Client: A tyrosine on one of the target's helices lies against both a strand and a helix of my 65-residue minibinder. The target is a thioesterase family protein from a Bdellovibrionales bacterium.

Target: MKFSRELSCHFDLCDPAGILFYGQAFFICHQTIEEFVQHIGIHWEEWFANPKLSVPVRHAEAEYTLPIHAGDKFKAVLQLNKLGSSSVCFEVNLINSKGESCAKVTNIHVFIDRESGKKTNIPGSFEDRLRRYLSA

Starting binder: SFTFESEFLKIEAYPEKNEKGKPVFRTIIDVDFFDDSFFDTYGLFKSEDFLNALDEIQDLFEKFR

A model of the two together, with the target as the first chain:
Amino acid sequence: MKFSRELSCHFDLCDPAGILFYGQAFFICHQTIEEFVQHIGIHWEEWFANPKLSVPVRHAEAEYTLPIHAGDKFKAVLQLNKLGSSSVCFEVNLINSKGESCAKVTNIHVFIDRESGKKTNIPGSFEDRLRRYLSA
Amino acid sequence: SFTFESEFLKIEAYPEKNEKGKPVFRTIIDVDFFDDSFFDTYGLFKSEDFLNALDEIQDLFEKFR
């Protein structure tokens, strides 16, 4: 399955040429992950403010191919590229109204036990909900 | 191209061509967890090093686009 949300490229997100600031791709990606986590029935606190569990970004990549202009409507489309025992790889694709990919951000998050500071297995309830969004 | 590296954070950004020969702008970020200061994304997004890197990358990106 894929998760998507619709956005508008507001003026305050853009550089003086009216093009989405590059750094916004990373912020939009994380915002989309936040909405996705709640969409699949995981409370925000369970993932982002859990006293026993941390799910930080270990690696991120972005590829920017087409501009997104002020006033444009676009979609952020999320899927999972990989689901490991202690890690998840999200892909968020920013797609314009013509269906073209403008930017693609890949985030690898790792599940860490806060007490030990070491990798820990993805909780079974999280894994079951996440697996539905793995790409083929 | 841009490169930043510290004990905990490595960021690279550069123009390149994709497999179809089209120009793209690419960024790679690696985060190393030395202690719990980067255990959540809030710490990364608020870090001075990350925010300064984004400013430098934006300058390079404006020349690309």

Consultant: That is the target's Tyr22. The binder's third strand pairs with the target strand running from Arg58 to Tyr64, while its helices cover Tyr22, Phe27 and His30. All structures and outcomes here are computed predictions, with no binding measurements behind them.

Client: Each step modifies the reference, the best design so far. What about R26W+T27L+I29F? In the binder's strand, Arg26 forms a salt bridge with the target's Glu63, Thr27 hydrogen-bonds to Tyr22, and Ile29 touches Phe26 and Ala60.

Consultant: The modelled interface deteriorates sharply. Backbone pairing survives, but the salt bridge and the hydrogen bonds to Tyr22 disappear. Added hydrophobic bulk probably cannot make up for those polar contacts.

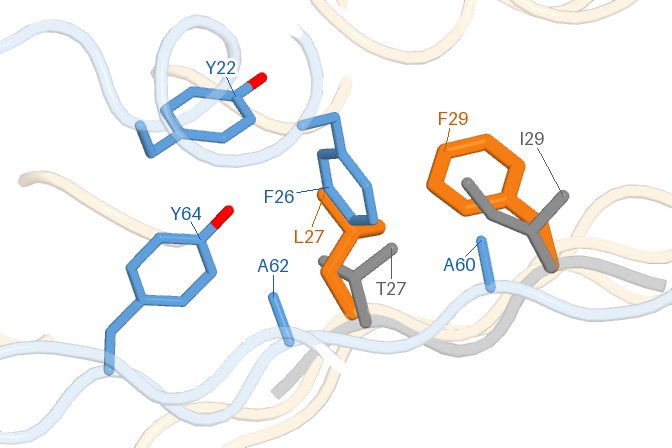
T27L and I29F near the target's Tyr22, Phe26 and Ala60, with old side chains gray, new ones orange and target residues blue. Only one of the repeated predictions is pictured each time, with dashes for its possible hydrogen bonds; the text counts only contacts that most of the models share.

Client: And P23R+F39W+F45M? Pro23 grazes the target's Thr65, loop residue Phe39 brushes Pro56, and helical Phe45 meets Phe27 and His30.

Consultant: This is predicted to stabilize the complex and becomes the reference. Trp39 reaches the target's Ile112 and Gly117, Met45 keeps the old contacts, and Arg23 finds no lasting partner. The binder's Asp40 also pairs with Arg114. The larger ring may help, though no replacement is tested alone.

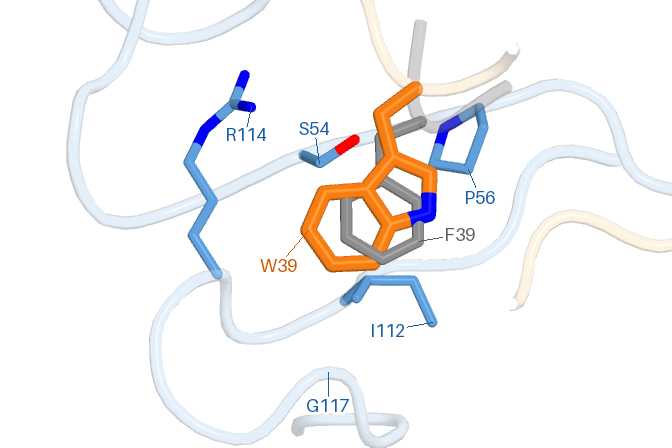
F39W beside the target's Pro56, Ile112, Arg114 and Gly117.

Client: What of T27I+W39F+E62K? Thr27 bonds to the target's Tyr22, Trp39 touches Ile112 and Gly117, and helical Glu62 sits near the similarly charged Asp15.

Consultant: The combination is predicted to destabilize the complex greatly. Ile27 loses the target's Tyr22, Phe39 only skims Pro56 and Val57, and Lys62 gains no partner. Any relief of repulsion seems outweighed by the losses.

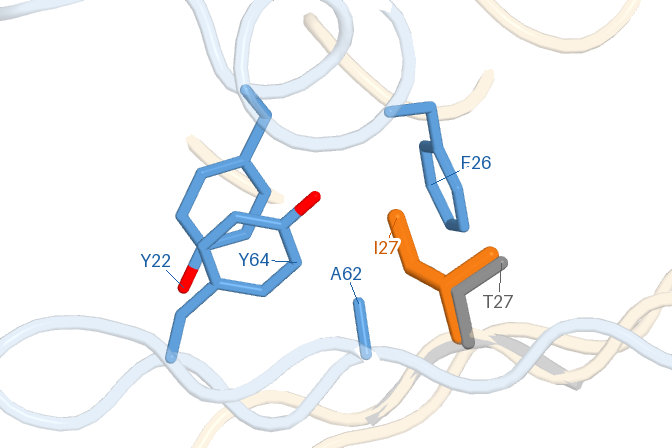
T27I among the target's Tyr22, Phe26, Ala62 and Tyr64.

Client: How about I29V+V31Y? Ile29 contacts the target's Phe26, His59 and Ala60, while Val31 lies against Arg58 and bonds to its backbone.

Consultant: The modelled interface improves, so both replacements enter the reference. Val29 keeps isoleucine's contacts and Tyr31 keeps the backbone bond. The gains lie in the following loop, where the binder's Asp32 forms a salt bridge with Arg58 and its Phe34 meets Ile112 and Gly117. Perhaps the loop is better seated.

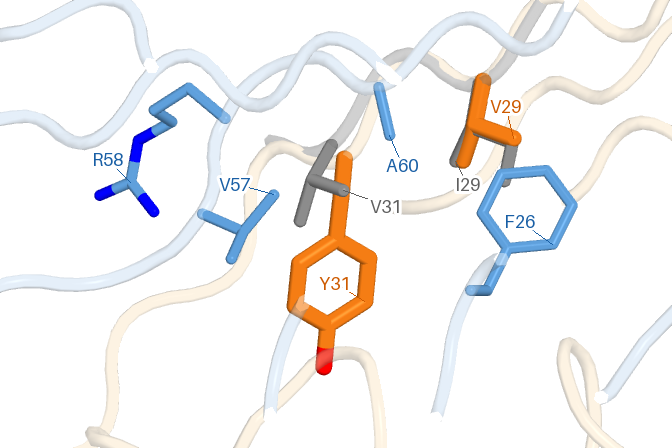
I29V and V31Y with the target's Phe26, Val57, Arg58 and Ala60.

Client: Consider F25M+V29S+F34M. Phe25 touches the target's Tyr22 and pairs with Tyr64, Val29 meets Phe26 and Ala60, and Phe34 covers Ile112, Arg114 and Gly117.

Consultant: The modelled interface deteriorates severely, and the binder cannot be placed reliably. There are no trustworthy contacts to interpret, but removing two rings and a strand-favoring valine plausibly weakens both packing and the strand.

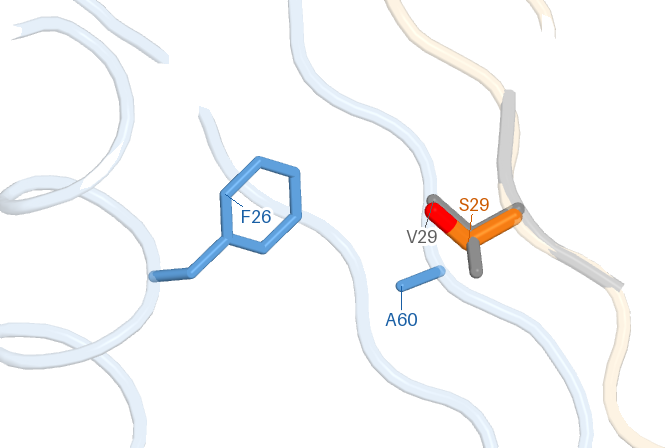
V29S beside the target's Phe26 and Ala60.

Client: What about R23P+F33E+Q58E? Arg23 grazes the target's Thr65, and Phe33 makes a backbone-mediated hydrogen bond with Arg58. Helical Gln58 bonds to Asp15 and Tyr22's backbone, and touches Phe21.

Consultant: This is predicted to destabilize the complex substantially. The binder's Glu58 retains Phe21 and Tyr22 but brings a negative charge to Asp15, probably a poor exchange for a hydrogen bond. Pro23 has no partner, Glu33 scarcely reaches the target's Arg58, and the binder's Asp32 loses its salt bridge.

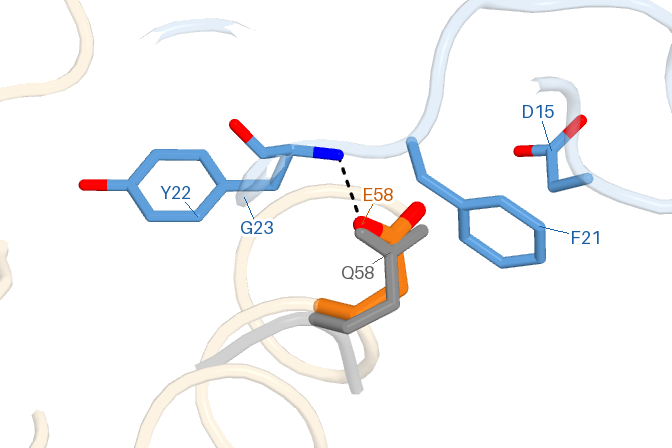
Q58E near the target's Asp15, Phe21 and Tyr22.

Client: And F2Y+T27V+Y31V? Phe2 has no regular target contact, Thr27 bonds to the target's Tyr22, and Tyr31 pairs with Arg58.

Consultant: A large deterioration of the modelled interface follows. Tyr2 stays uninvolved and Val31 regains packing with the target's Arg58, but the binder's Asp32 loses that partner. Val27 touches Tyr22 without hydrogen-bonding. Valine has threonine's shape without its hydroxyl, making that group a suspect.

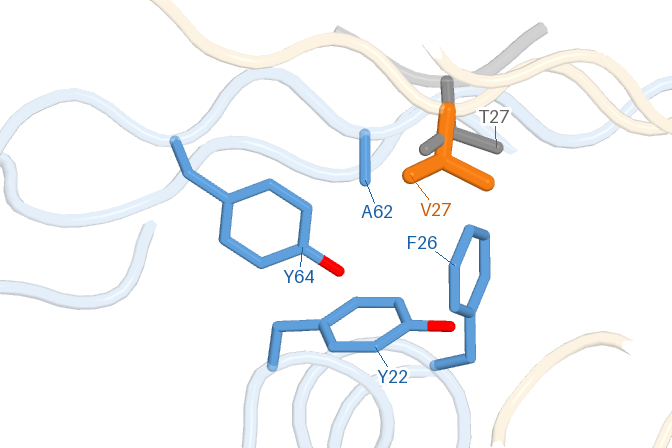
T27V with the target's Tyr22, Phe26, Ala62 and Tyr64.

Client: How does D30V+D40Q+F64M fare? Strand residue Asp30 hydrogen-bonds to the target's His59. In the helices, Asp40 now only skims Ser54, Pro56 and Arg114, and Phe64 brushes Tyr64.

Consultant: It is predicted to destabilize the complex markedly. Val30 cannot make the side-chain bond to the target's His59, and Gln40 and Met64 hold no contacts. The binder's Thr27 and Val29 also lose hydrogen bonds, suggesting a disturbance along the strand.

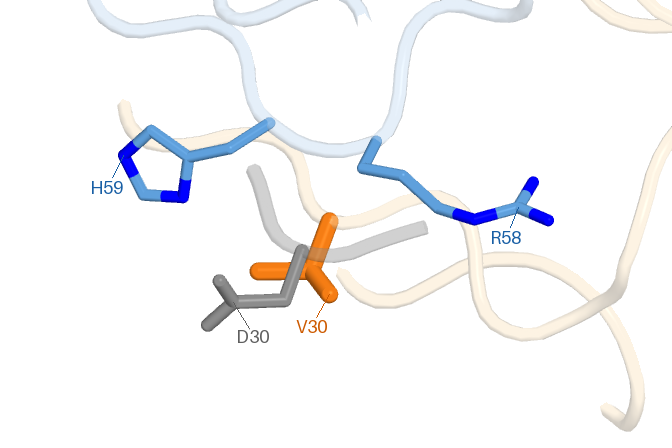
D30V next to the target's Arg58 and His59.

Client: What about W39D+T41P? In the current reference, neither Trp39 nor helical Thr41 consistently touches the target.

Consultant: The modelled interface deteriorates. Asp39 finds no partner and Pro41 grazes the target's Phe48, while binder loop residues Phe34, Ser37 and Phe38 lose contacts with Gly117, Arg114 and Ala49, respectively. The effect may be indirect, through the loop's shape.

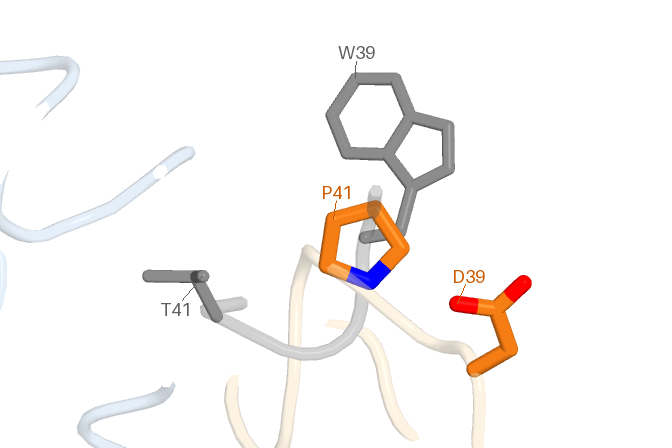
W39D and T41P, with the old binder overlaid on the new pose and no target residue near enough to draw.

Client: And V24I+T27V? Val24 lies against the target's Glu63 and Thr65, and Thr27 bonds to Tyr22.

Consultant: The pair is predicted to destabilize the complex. Ile24 keeps its neighbors, and Val27 keeps its packing and strand pairing. Only the hydrogen bonds to the target's Tyr22 vanish, again implicating the hydroxyl, although Ile24 may contribute.

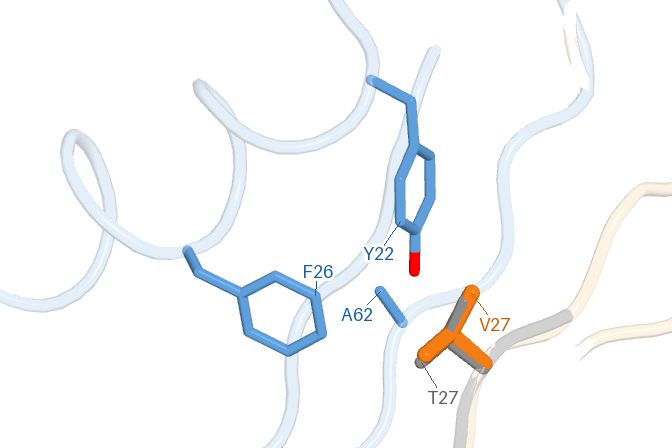
T27V beside the target's Tyr22, Phe26 and Ala62.

Client: What does I28E+F34Y do? Strand residue Ile28 touches the target's Glu61, and Phe34 covers Ile112, Arg114 and Gly117.

Consultant: Here the modelled interface deteriorates. Glu28 faces the target's Glu61, which loses its salt bridge with the binder's Arg26, and Tyr34 retains only Ile112. Repulsion and a poorly accommodated hydroxyl are both plausible causes.

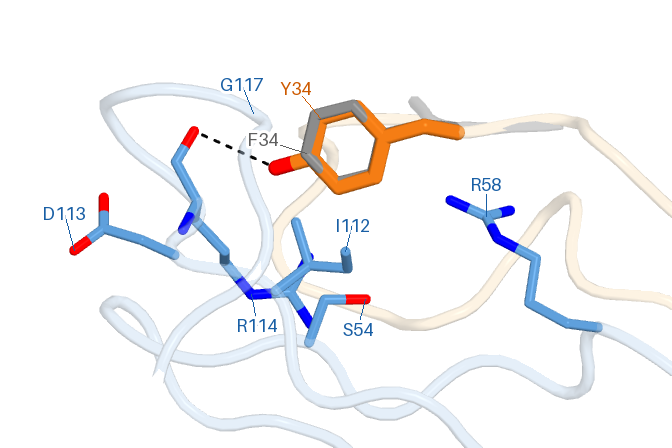
F34Y near the target's Ile112, Arg114 and Gly117.

Client: How about V24I+D30E+T41P? Val24 meets the target's Glu63 and Thr65, Asp30 bonds to His59, and Thr41 has no lasting partner.

Consultant: These replacements are predicted to destabilize the complex. Ile24 and Glu30 preserve the old contacts, and Pro41 adds the target's Phe48. However, the binder's Val29 loses its bond to His59, and Phe34 leaves Ile112 and Gly117. Those indirect losses may be responsible.

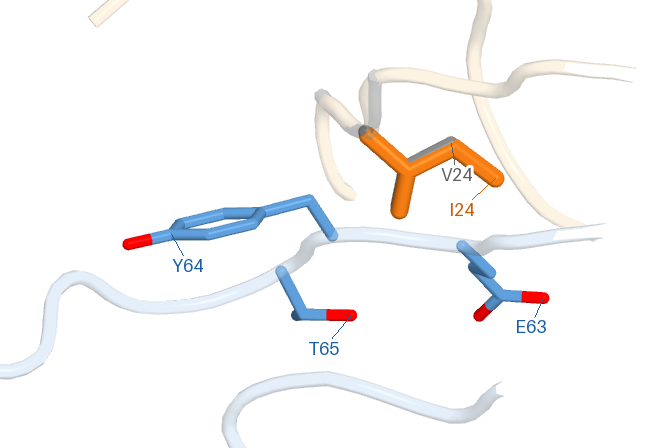
V24I by the target's Glu63, Tyr64 and Thr65.

Client: And K22R+I28V? On the binder's strand, Lys22 brushes the target's Thr65 and Ile28 touches Glu61.

Consultant: The modelled interface deteriorates, although Arg22 settles against the target's Thr65 and Val28 still reaches Glu61. The contacts offer no explanation.

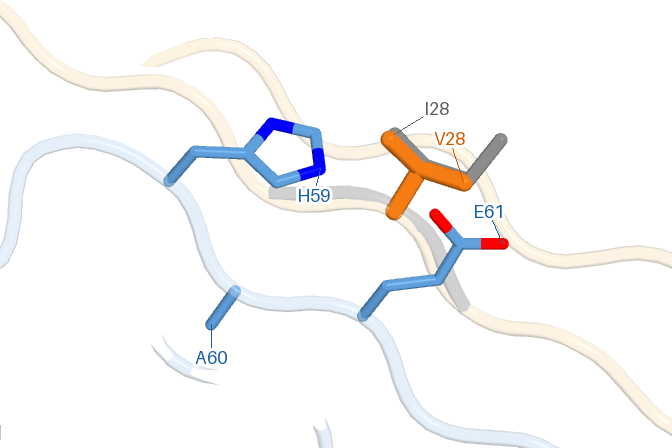
I28V alongside the target's His59, Ala60 and Glu61.

Client: What of R26M+Y31E+M45L? Arg26 bridges the target's Glu61 and Glu63, Tyr31 pairs with Arg58, and Met45 touches Phe26, Phe27 and His30.

Consultant: This is predicted to destabilize the complex severely, and the binder shifts. Met26 now bonds through the backbone with the target's His59 and Ala60, Glu31 disengages, and Leu45 loses Phe26. The strand appears to slip out of register, perhaps because arginine's salt bridges help align it.

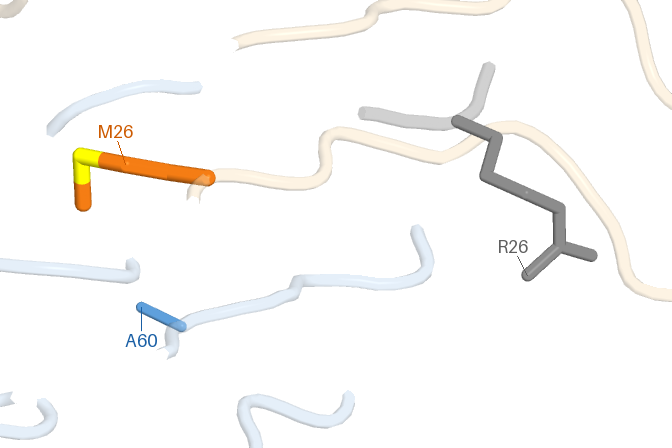
R26M near the target's Ala60, with the old binder overlaid on the new pose.

Client: What about E62D+F64R in the second helix? Glu62 lies near the target's Asp15, and Phe64 just reaches Tyr64.

Consultant: The modelled interface deteriorates considerably. Asp62 still presents a like charge to the target's Asp15, Arg64 finds no partner, and the binder's Phe34 and Ser37 lose contacts. Aspartate's weaker helix preference or a lost internal anchor could be responsible, but that is speculative.

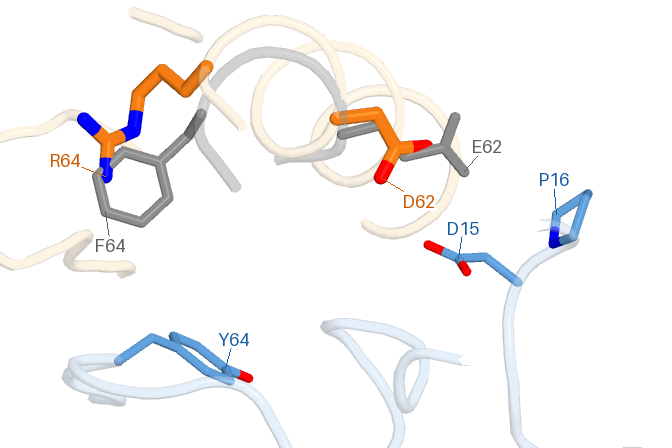
E62D and F64R with the target's Asp15, Pro16 and Tyr64.

Client: And F50M+F61R? In the same helix, Phe50 touches the target's Phe26, and Phe61 rests against Tyr22 and Tyr64.

Consultant: The pair is predicted to destabilize the complex greatly, leaving no dependable placement. A charged arginine probably suits that aromatic patch poorly, though Met50 may share the blame.

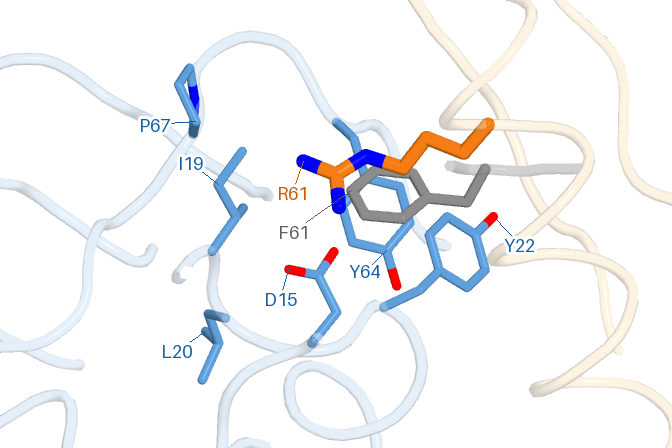
F61R near the target's Ile19, Tyr22 and Tyr64.

Client: Which design comes out best overall?

Consultant: The one carrying P23R+F39W+F45M and I29V+V31Y. Its modelled interface is confident and improves on the start.

Final binder: SFTFESEFLKIEAYPEKNEKGKRVFRTIVDYDFFDDSFWDTYGLMKSEDFLNALDEIQDLFEKFR

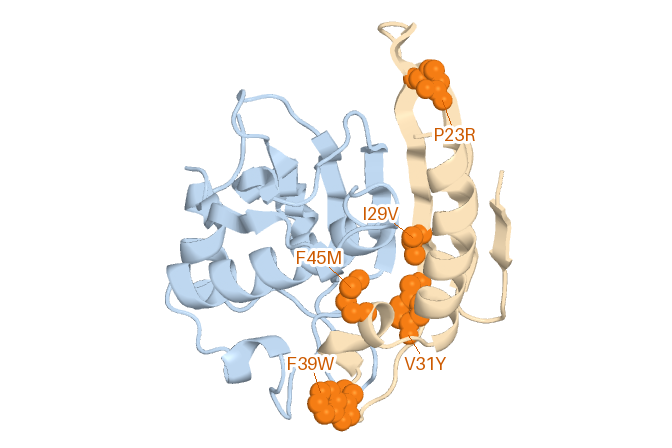
The whole final complex, with the target pale blue, the binder pale orange and side chains differing from the start as orange spheres.

Client: So what does this target want?

Consultant: The predictions favor a binder strand paired with the target's Arg58 to Tyr64. It carries aromatic Phe25 and hydroxyl-bearing Thr27 at the target's Tyr22, positive Arg26 by Glu61 and Glu63, compact hydrophobic Val29 against Phe26, and Asp30 at His59. After Tyr31, the binder's loop offers Asp32 to Arg58 and Phe34 to Ile112 and Gly117.

The binder's helices supply hydrophobic Met45, Phe50, Leu54 and Phe61 to the target's aromatic face, with neutral Gln58 and positive Arg65 at Asp15.

The predictions disfavor hydrophobic replacements of binder Thr27, losing Arg26, new acids facing the target's Asp15 or Glu61, and removing the binder's contacting rings. Because every step combines replacements, each single-position preference remains an inference.